# Fitting a nanobody to a methionine sulfoxide reductase

This site on peptide-methionine (R)-S-oxide reductase poses a problem of mixed chemistry. Aromatic and sulfur-containing side chains lie among charged loops and exposed backbone, so a binder has to cover greasy surface without stranding polar groups.

The target: MTSKLPNEEWKKRLPPDVFQITREKGTEKPFTGKYDKHFENGQYRCVCCDALLFNSEDKFDSGCGWPAFSRVGESDTNVDLHPDTSLGMNRVEVTCKSCAAHLGHVFEDGPSPTNLRYCINSAALNFQPKNSSA

The starting nanobody: EVQLQASGGGLVQAGGSLRLSCAASGSSFEINTMAWYRQSPGKERELVAKSTYGGTKYADSVKGRFTISNDAAKNTVDLQMNSLKPEDTAVYYCNAFVVLELGGDYIPFTVWGQGTQVTVSS

In silico complex, binder last:
């Protein structure tokens, strides 16, 4: 039910900066997001619908100014990828599969073995700590 | 528009050295990350060295032999390649991760330079 809400309902439920990013495809300023340098053990879930998106085990320090993951979480099906030719650029947008929240983009400059870097806005994520240490 | 120009390739004997240079041109962008990749015939492109605000990273096969360095004043990133081996023979490409700021929004994207051939003879 919540995953299919019109943008007017999301606007009421979300802080303005989260709405602008997740529902209007904005991008947070680099190096400012709360999860950019966050490496605690746990799960990164969609801020809008609470779907599991990424695990801390796949997070790496990219130095690029946004949270970076080398792969999607355990189900691998919780995001959708969309070609993005806006502004004459060839990028691949990443969205939450459950609620279509804009998360960020994926690039091919990531670490082996995937060579992928999911470059994700902190504002699109909520972190859920695990109860065990790594 | 950001353009990358790679130079410095050529033929060198095993054990020798080469210095590759990649110059970025353009006036409206901040370059976030610059990197060198290489590709040999019949193989996938691989990361060689990457320079970010957080430091440098190297492929295991080149650690101790290659050094990446940048010069922000010249908008260049160089790759010093020492103790070259025949298996280093490849086309080398520079790559940049760029962030464009438009009206309070941020647009990250990647740019690839043209390759420069490095050939290491035995």
């Amino acid at each position: 039910m919540t995953s299919k809400l019109p943008n007017e309902e999301w606007k009421k439920r979300l802080p303005p900066d989260v709405f602008q990013i997740t529902r209007e495809k904005g991008t947070e300023k680099p190096f400012t997001g709360k999860y950019d340098k966050h490496f605690e053990n746990g799960q990164y879930r969609c801020v809008c619908c609470d779907a599991l998106l990424f695990n801390s085990e796949d997070k790496f320090d990219s130095g690029c100014g946004w949270p970076a993951f080398s792969r999607v979480g355990e189900s691998d099906t919780n995001v959708d990828l969309h070609p993005d030719t806006s502004l004459g650029m060839n990028r691949v947008e990443v969205t939450c599969k459950s609620c279509a929240a804009h998360l960020g983009h994926v690039f091919e400059d990531g670490p082996s073995p995937t060579n992928l870097r999911y470059c994700i806005n902190s504002a699109a994520l909520n972190f859920q700590p695990k109860n065990s240490s790594a | 528009e950001v353009q990358l120009q790679a130079s410095g390739g050529g033929l060198v004997q095993a054990g020798g050295s080469l210095r590759l240079s990649c110059a970025a041109s353009g006036s409206s962008f901040e370059i976030n990350t610059m990197a060198w990749y290489r590709q040999s015939p019949g193989k996938e492109r691989e990361l060689v060295a990457k320079s970010t605000y957080g430091g440098t990273k190297y492929a295991d096969s080149v650690k101790g032999r290659f050094t990446i360095s940048n010069d922000a004043a010249k908008n260049t990133v160089d790759l010093q390649m020492n103790s070259l081996k025949p298996e280093d023979t490849a086309v080398y490409y520079c790559n940049a991760f760029v962030v464009l700021e438009l009206g309070g929004d941020y647009i990250p994207f990647t740019v690839w330079g043209q390759g420069t051939q490095v050939t290491v003879s035995s």

Structures and binding outcomes alike come from a computational model, and nothing here has been measured. Residues are numbered sequentially along each chain, with no antibody scheme. Each trial changes the working design, the best nanobody so far, and is compared with it.

## 1. Four changes in CDR3

Evaluate p.Phe97Gly/p.Tyr106Trp/p.Ile107Thr/p.Phe109Leu: better binder, worse binder, or equivalent? Predicted to be far worse.

Originally, Phe97 nestles against target Cys64, Trp66, Phe107 and Arg117, Tyr106 lies along target Thr27 to Pro30, and Ile107 and Phe109 share target Met89. Three changes remove hydrophobic bulk, but the variant cannot be placed reliably and no single culprit emerges.

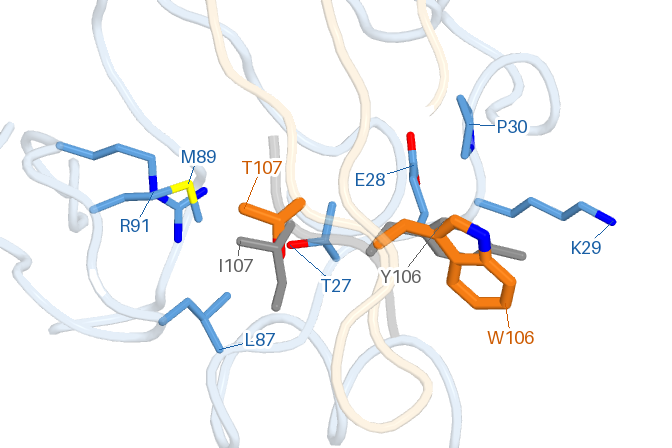
Changes p.Tyr106Trp/p.Ile107Thr near target Thr27 to Pro30, Leu87 and Met89, with old side chains gray, new ones orange and target residues blue. Only one of the repeated predictions is pictured each time, with dashes for its possible hydrogen bonds; the discussion ignores those that don't recur across predictions.

## 2. CDR2 and position 106

Does binding get worse or better with p.Thr52Pro/p.Gly54Ser/p.Lys57Leu/p.Tyr106Arg? Much worse, the model predicts.

Thr52 and Gly54 only graze the target, but leucine cannot replace Lys57's hydrogen bond to the backbone of target Asp61. Proline may also distort CDR2, and position 106 loses its ring. With no dependable complex, these remain guesses.

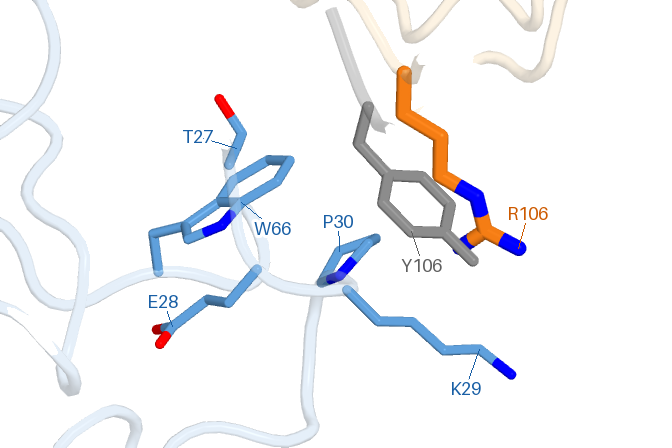
Change p.Tyr106Arg, laid onto the earlier design's pose, near target Thr27 to Pro30.

## 3. A hydroxyl at position 97

Good or bad for binding: p.Phe97Tyr? Very bad, by prediction.

One added hydroxyl leaves the model unable to settle on a binding mode. The pocket around target Cys64, Trp66, Phe107 and Arg117 may have no room for anything longer than phenylalanine.

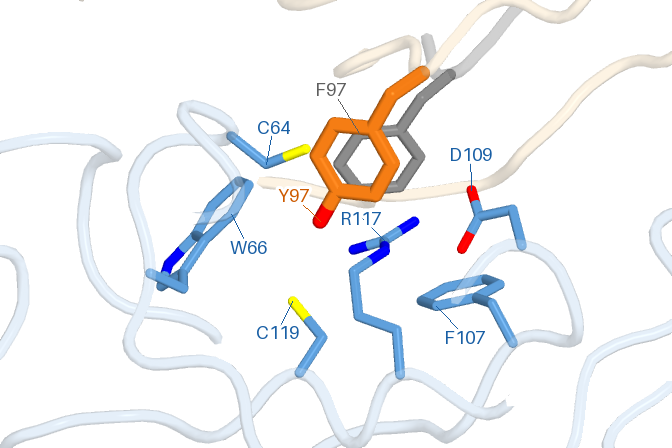
Change p.Phe97Tyr among target Cys64, Trp66, Phe107 and Arg117.

## 4. An acid at position 106

What would you expect p.Tyr106Glu to do to binding strength? The prediction is that it weakens.

Glutamate forms a salt bridge with target Lys29 and still meets Pro30, but loses target Thr27 and Glu28. The hydrogen bonds from binder positions 105 and 106 to Thr27 both go. An exposed ion pair seems poor compensation for a ring that braces the loop.

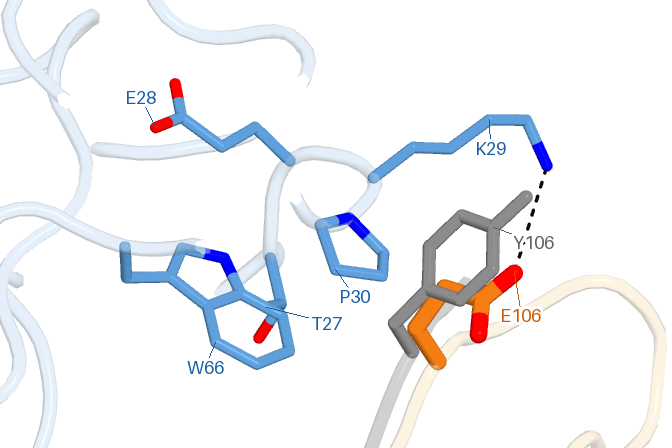
Change p.Tyr106Glu beside target Thr27, Glu28, Lys29 and Pro30.

## 5. Trimming CDR2 and CDR3

Is p.Thr52Ser/p.Tyr53Phe/p.Tyr106Phe/p.Pro108Ala a better, worse or equivalent binder? About equivalent, as computed.

Ser52 settles against target Gly63, and Phe53 still meets target Phe31. Phe106 loses target Glu28 but keeps its backbone bond to Thr27. Like proline, Ala108 touches target Trp66 and bonds through its backbone to Arg91. Neither tyrosine hydroxyl looks essential, and the starting sequence remains the working design.

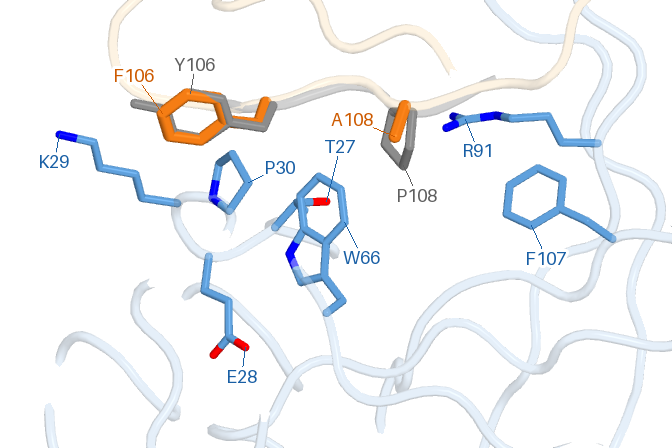
Changes p.Tyr106Phe/p.Pro108Ala near target Thr27 to Pro30, Trp66 and Arg91.

## 6. Lysine in CDR1

Does p.Asn32Lys make binding worse or better? Worse, most likely, according to the model.

Asn32 rests against target Cys64 and hydrogen bonds to its backbone. Lysine loses that bond and merely brushes target Pro30, Phe31 and Cys64, nonpolar neighbors that probably offer its charge little.

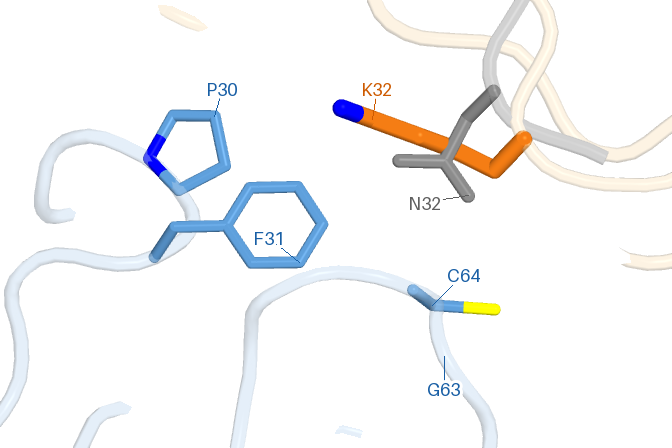
Change p.Asn32Lys near target Pro30, Phe31 and Cys64.

## 7. Positions 52, 100, 108 and 109

Good or bad for binding: p.Thr52Leu/p.Leu100Arg/p.Pro108Ala/p.Phe109Tyr? Bad, as modelled.

Leu52 remains peripheral, and Arg100 gives up leucine's faint touch on target Met89. Ala108 keeps proline's contacts, while Tyr109 still lies against target Met89 and Arg91. So little shifts that the contacts do not explain the decline.

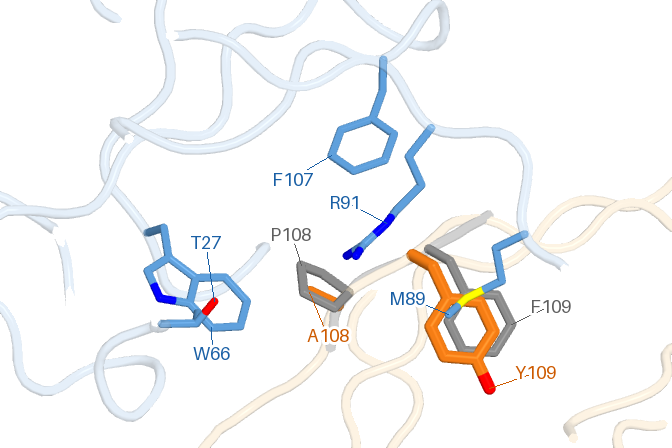
Changes p.Pro108Ala/p.Phe109Tyr near target Trp66, Met89 and Arg91.

## 8. CDR1 and both sides of CDR3

What should p.Ser28Gly/p.Leu100Tyr/p.Asp105Asn/p.Thr110Ser do to binding? Strengthen it greatly, the model says.

Tyr100 makes firm contact with target Met89, a favorable pairing of ring and sulfur. Ser110 stays against target Phe107 and adds a hydrogen bond to Asp109. Asn105 keeps the bond to target Thr27's backbone, while position 28 stays clear of the interface.

Elsewhere, binder Asn32 and Thr33 pick up target Phe31 and Cys64 respectively, and binder Tyr37 bonds to target Asp109's backbone. Credit cannot be divided, and all four changes enter the working design.

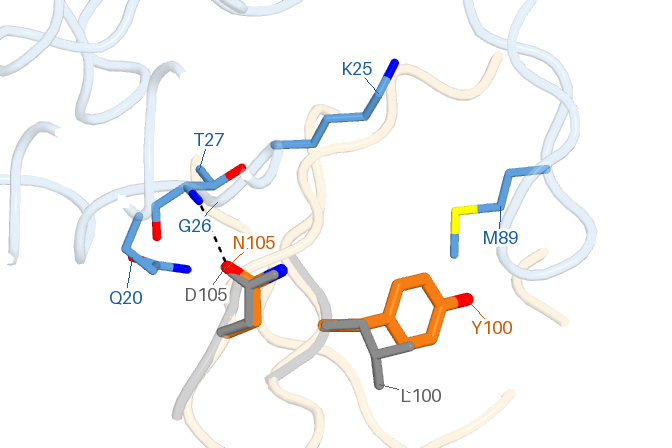
Changes p.Asp105Asn/p.Leu100Tyr near target Thr27 and Met89.

## 9. Three aromatics and a serine

Evaluate p.Tyr53Asp/p.Phe97Trp/p.Tyr100Phe/p.Ser110Val: better, worse or equivalent? A far worse binder, by prediction.

No trustworthy complex emerges. Tryptophan may overfill the pocket at 97, as tyrosine seemed to. Valine also cannot make Ser110's bond to target Asp109, and Asp53 puts a charge where a ring met target Phe31.

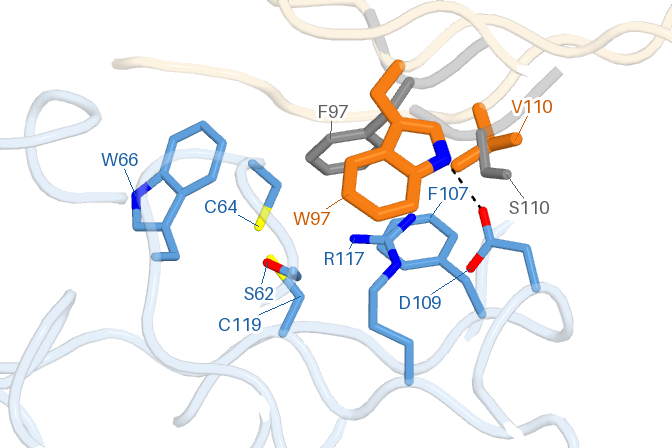
Changes p.Phe97Trp/p.Ser110Val near target Trp66, Phe107, Asp109 and Arg117.

## 10. Along CDR3

Is binding worse or better with p.Asn105Asp/p.Tyr106Phe/p.Pro108Leu/p.Ser110Leu? Expected to be much worse.

The variant's position on the target becomes uncertain. Asp105 and Phe106 have both been tolerated before, so suspicion falls on the leucines. One may crowd target Trp66, and the other removes the hydroxyl that bonds to target Asp109.

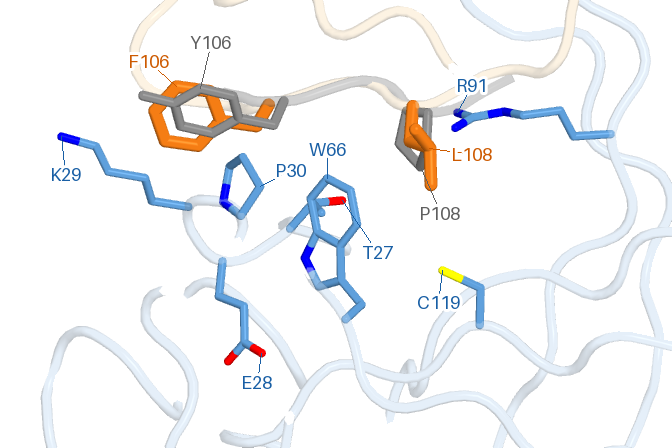
Changes p.Tyr106Phe/p.Pro108Leu near target Thr27 to Pro30, Trp66 and Arg91.

## 11. Pairs in CDR1 and CDR3

Good or bad for binding: p.Asn32Ile/p.Thr33Val/p.Phe97Leu/p.Tyr106His? Bad, in the model.

Ile32 touches target Phe31 and Cys64 without asparagine's hydrogen bond, and Val33 loosens from Cys64. Leu97 retains only target Arg117, while His106 loses target Thr27. The interface thins in several places, any of which could matter.

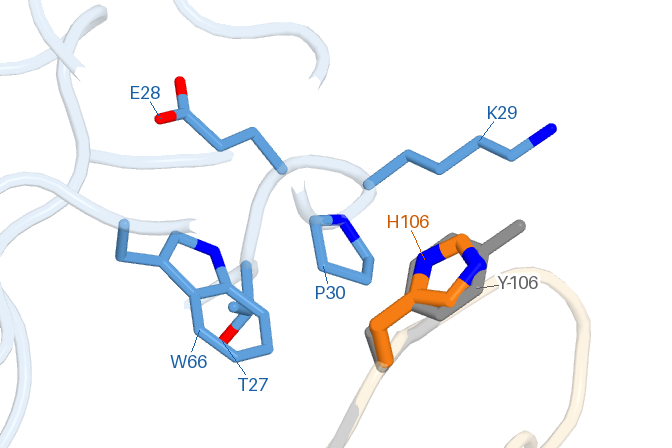
Change p.Tyr106His beside target Thr27, Glu28, Lys29 and Pro30.

## 12. Leucine in CDR1

What would p.Asn32Leu do to binding, if anything? Probably strengthen it, going by the prediction.

Leucine gives up target Phe31 and the bond to Cys64's backbone, but reaches target Trp66. Binder Pro108 also gains target Thr27. Covering an indole with a nonpolar side chain apparently outweighs the lost bond, and Leu32 joins the working design.

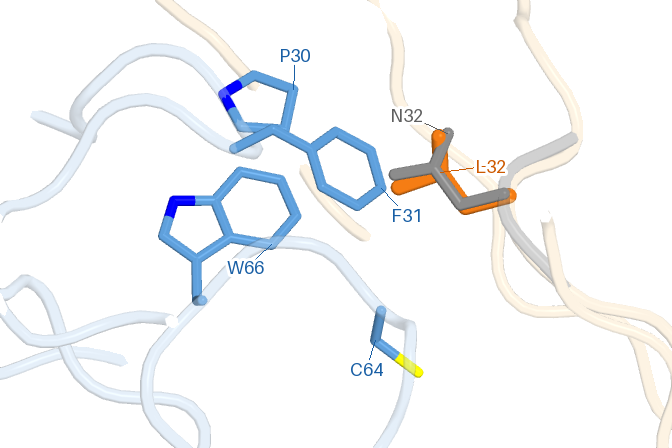
Change p.Asn32Leu near target Phe31, Cys64 and Trp66.

## 13. Positions 32, 100, 107 and 110

Is p.Leu32Ile/p.Tyr100Trp/p.Ile107Arg/p.Ser110Gly better, worse or equivalent? Computed to be a far worse binder.

Ile32 meets target Phe31 and Cys64 but misses Trp66. Trp100 keeps target Met89, and Arg107 keeps target Leu87 and Met89, though it brings charge to a greasy patch. Gly110 loses the bond to target Asp109 and nearly lets go of Phe107. Several costs may be adding up.

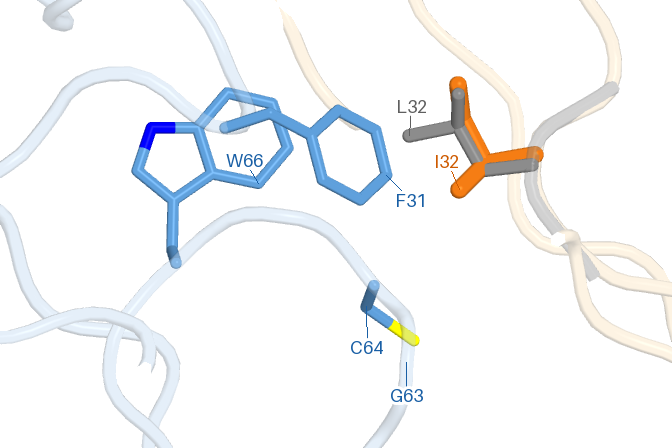
Change p.Leu32Ile near target Phe31, Cys64 and Trp66.

## 14. Changes in all three loops

Does binding get worse or better with p.Thr33Val/p.Tyr53Arg/p.Phe97Gly/p.Tyr100Arg? Most likely neither, the model suggests.

This is surprising, because Gly97 all but vacates the pocket and Arg100 leaves target Met89. Arg53 keeps target Phe31, Val33 meets target Gly63 and Cys64, and binder Leu32 gains target Phe31 and Cys64. Those gains may compensate, and the ring at 97 is evidently dispensable here. The working design stands.

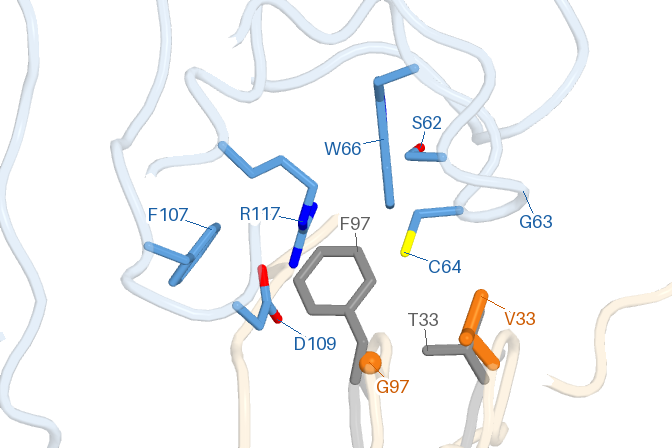
Changes p.Phe97Gly/p.Thr33Val near target Gly63, Cys64, Trp66 and Phe107.

## 15. Two changes each in CDR2 and CDR3

Good or bad for binding: p.Tyr53Arg/p.Gly54Asp/p.Phe97Gln/p.Tyr106Phe? Good, by prediction.

Where glycine made no lasting contact, Asp54 forms a salt bridge with target Lys37, although target Asp61 is close enough to repel it. Gln97 trades most of phenylalanine's contacts for a hydrogen bond to target Asp109, keeping Arg117. Arg53 holds target Phe31, Phe106 regains target Glu28, and binder Leu32 adds target Phe31 and Cys64.

The new polar pairings plausibly help, though neither is tested alone. All four changes are carried forward.

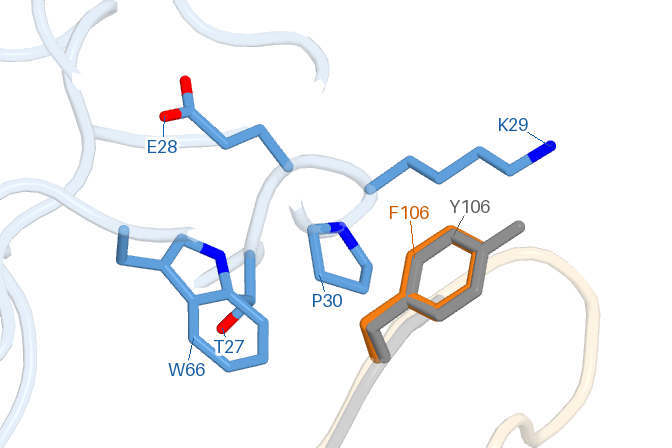
Change p.Tyr106Phe beside target Thr27, Glu28, Lys29 and Pro30.

## 16. Serine at position 105

What would you expect from p.Asn105Ser? Probably no real change in predicted binding.

The shorter serine loses the hydrogen bond to target Thr27's backbone and only skims target Gln20, Gly26 and Thr27. That bond seems to contribute little here. The working design keeps Asn105.

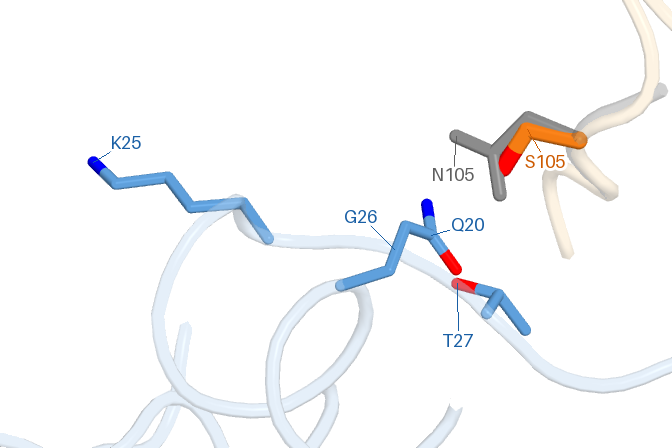
Change p.Asn105Ser near target Gln20, Gly26 and Thr27.

## 17. Positions 33, 53, 100 and 108

Evaluate p.Thr33Phe/p.Arg53Lys/p.Tyr100Phe/p.Pro108Thr: better, worse or equivalent? A worse binder, as modelled.

Phe33 extends from target Cys64 to Arg117, and Lys53 keeps target Phe31. However, Phe100 slips off target Met89, and Thr108 loses target Thr27 and Phe107. Binder Gln97 switches its hydrogen bond from target Asp109 to Arg117. A new salt bridge between binder Arg45 and target Glu108 apparently cannot cover the losses.

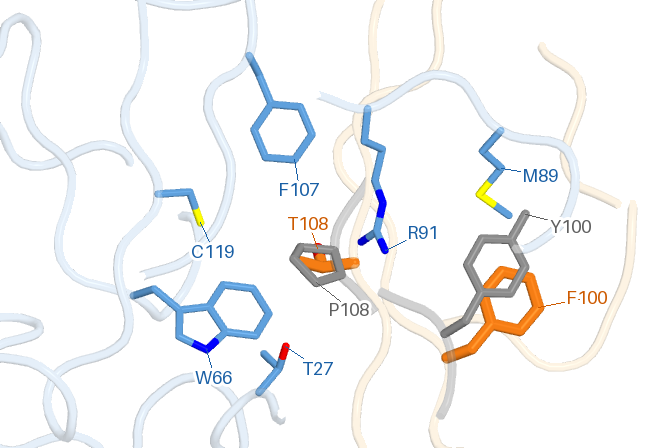
Changes p.Pro108Thr/p.Tyr100Phe near target Thr27, Trp66, Met89 and Phe107.

## What this target wants

The best design comes from trial 15 and includes the changes from trials 8 and 12. It is predicted to bind far better than the start, with a confidently modelled interface.

Its sequence: EVQLQASGGGLVQAGGSLRLSCAASGSGFEILTMAWYRQSPGKERELVAKSTRDGTKYADSVKGRFTISNDAAKNTVDLQMNSLKPEDTAVYYCNAQVVYELGGNFIPFSVWGQGTQVTVSS

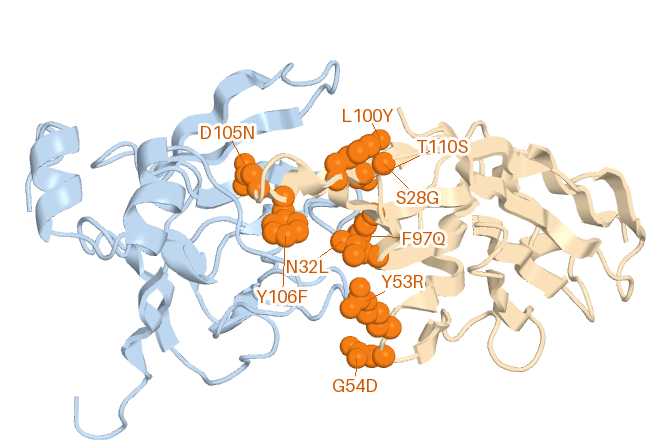
The whole final complex, with the target pale blue, the binder pale orange and side chains that differ from the start as orange spheres.

The predictions favor nonpolar cover for target Phe31, Cys64 and Trp66, with leucine at binder position 32 the clearest single gain. They also favor a phenylalanine or tyrosine ring at 106 along target Thr27 to Pro30. Binder Tyr100, Ile107 and Phe109 cover target Met89, while a compact residue at 108 fits beside target Trp66 and bonds through its backbone to Arg91.

Around these, the favored design places polar partners: Gln97, Ser110 and framework Tyr37 for target Asp109, Asp54 for target Lys37, and Lys57 for the backbone of target Asp61. The changes among them arrive in groups, so their individual worth is uncertain.

The predictions argue against lysine at 32, glutamate at 106 and rings larger than phenylalanine at 97. More tentatively, they discourage leucine at 108 and removing the hydroxyl at 110.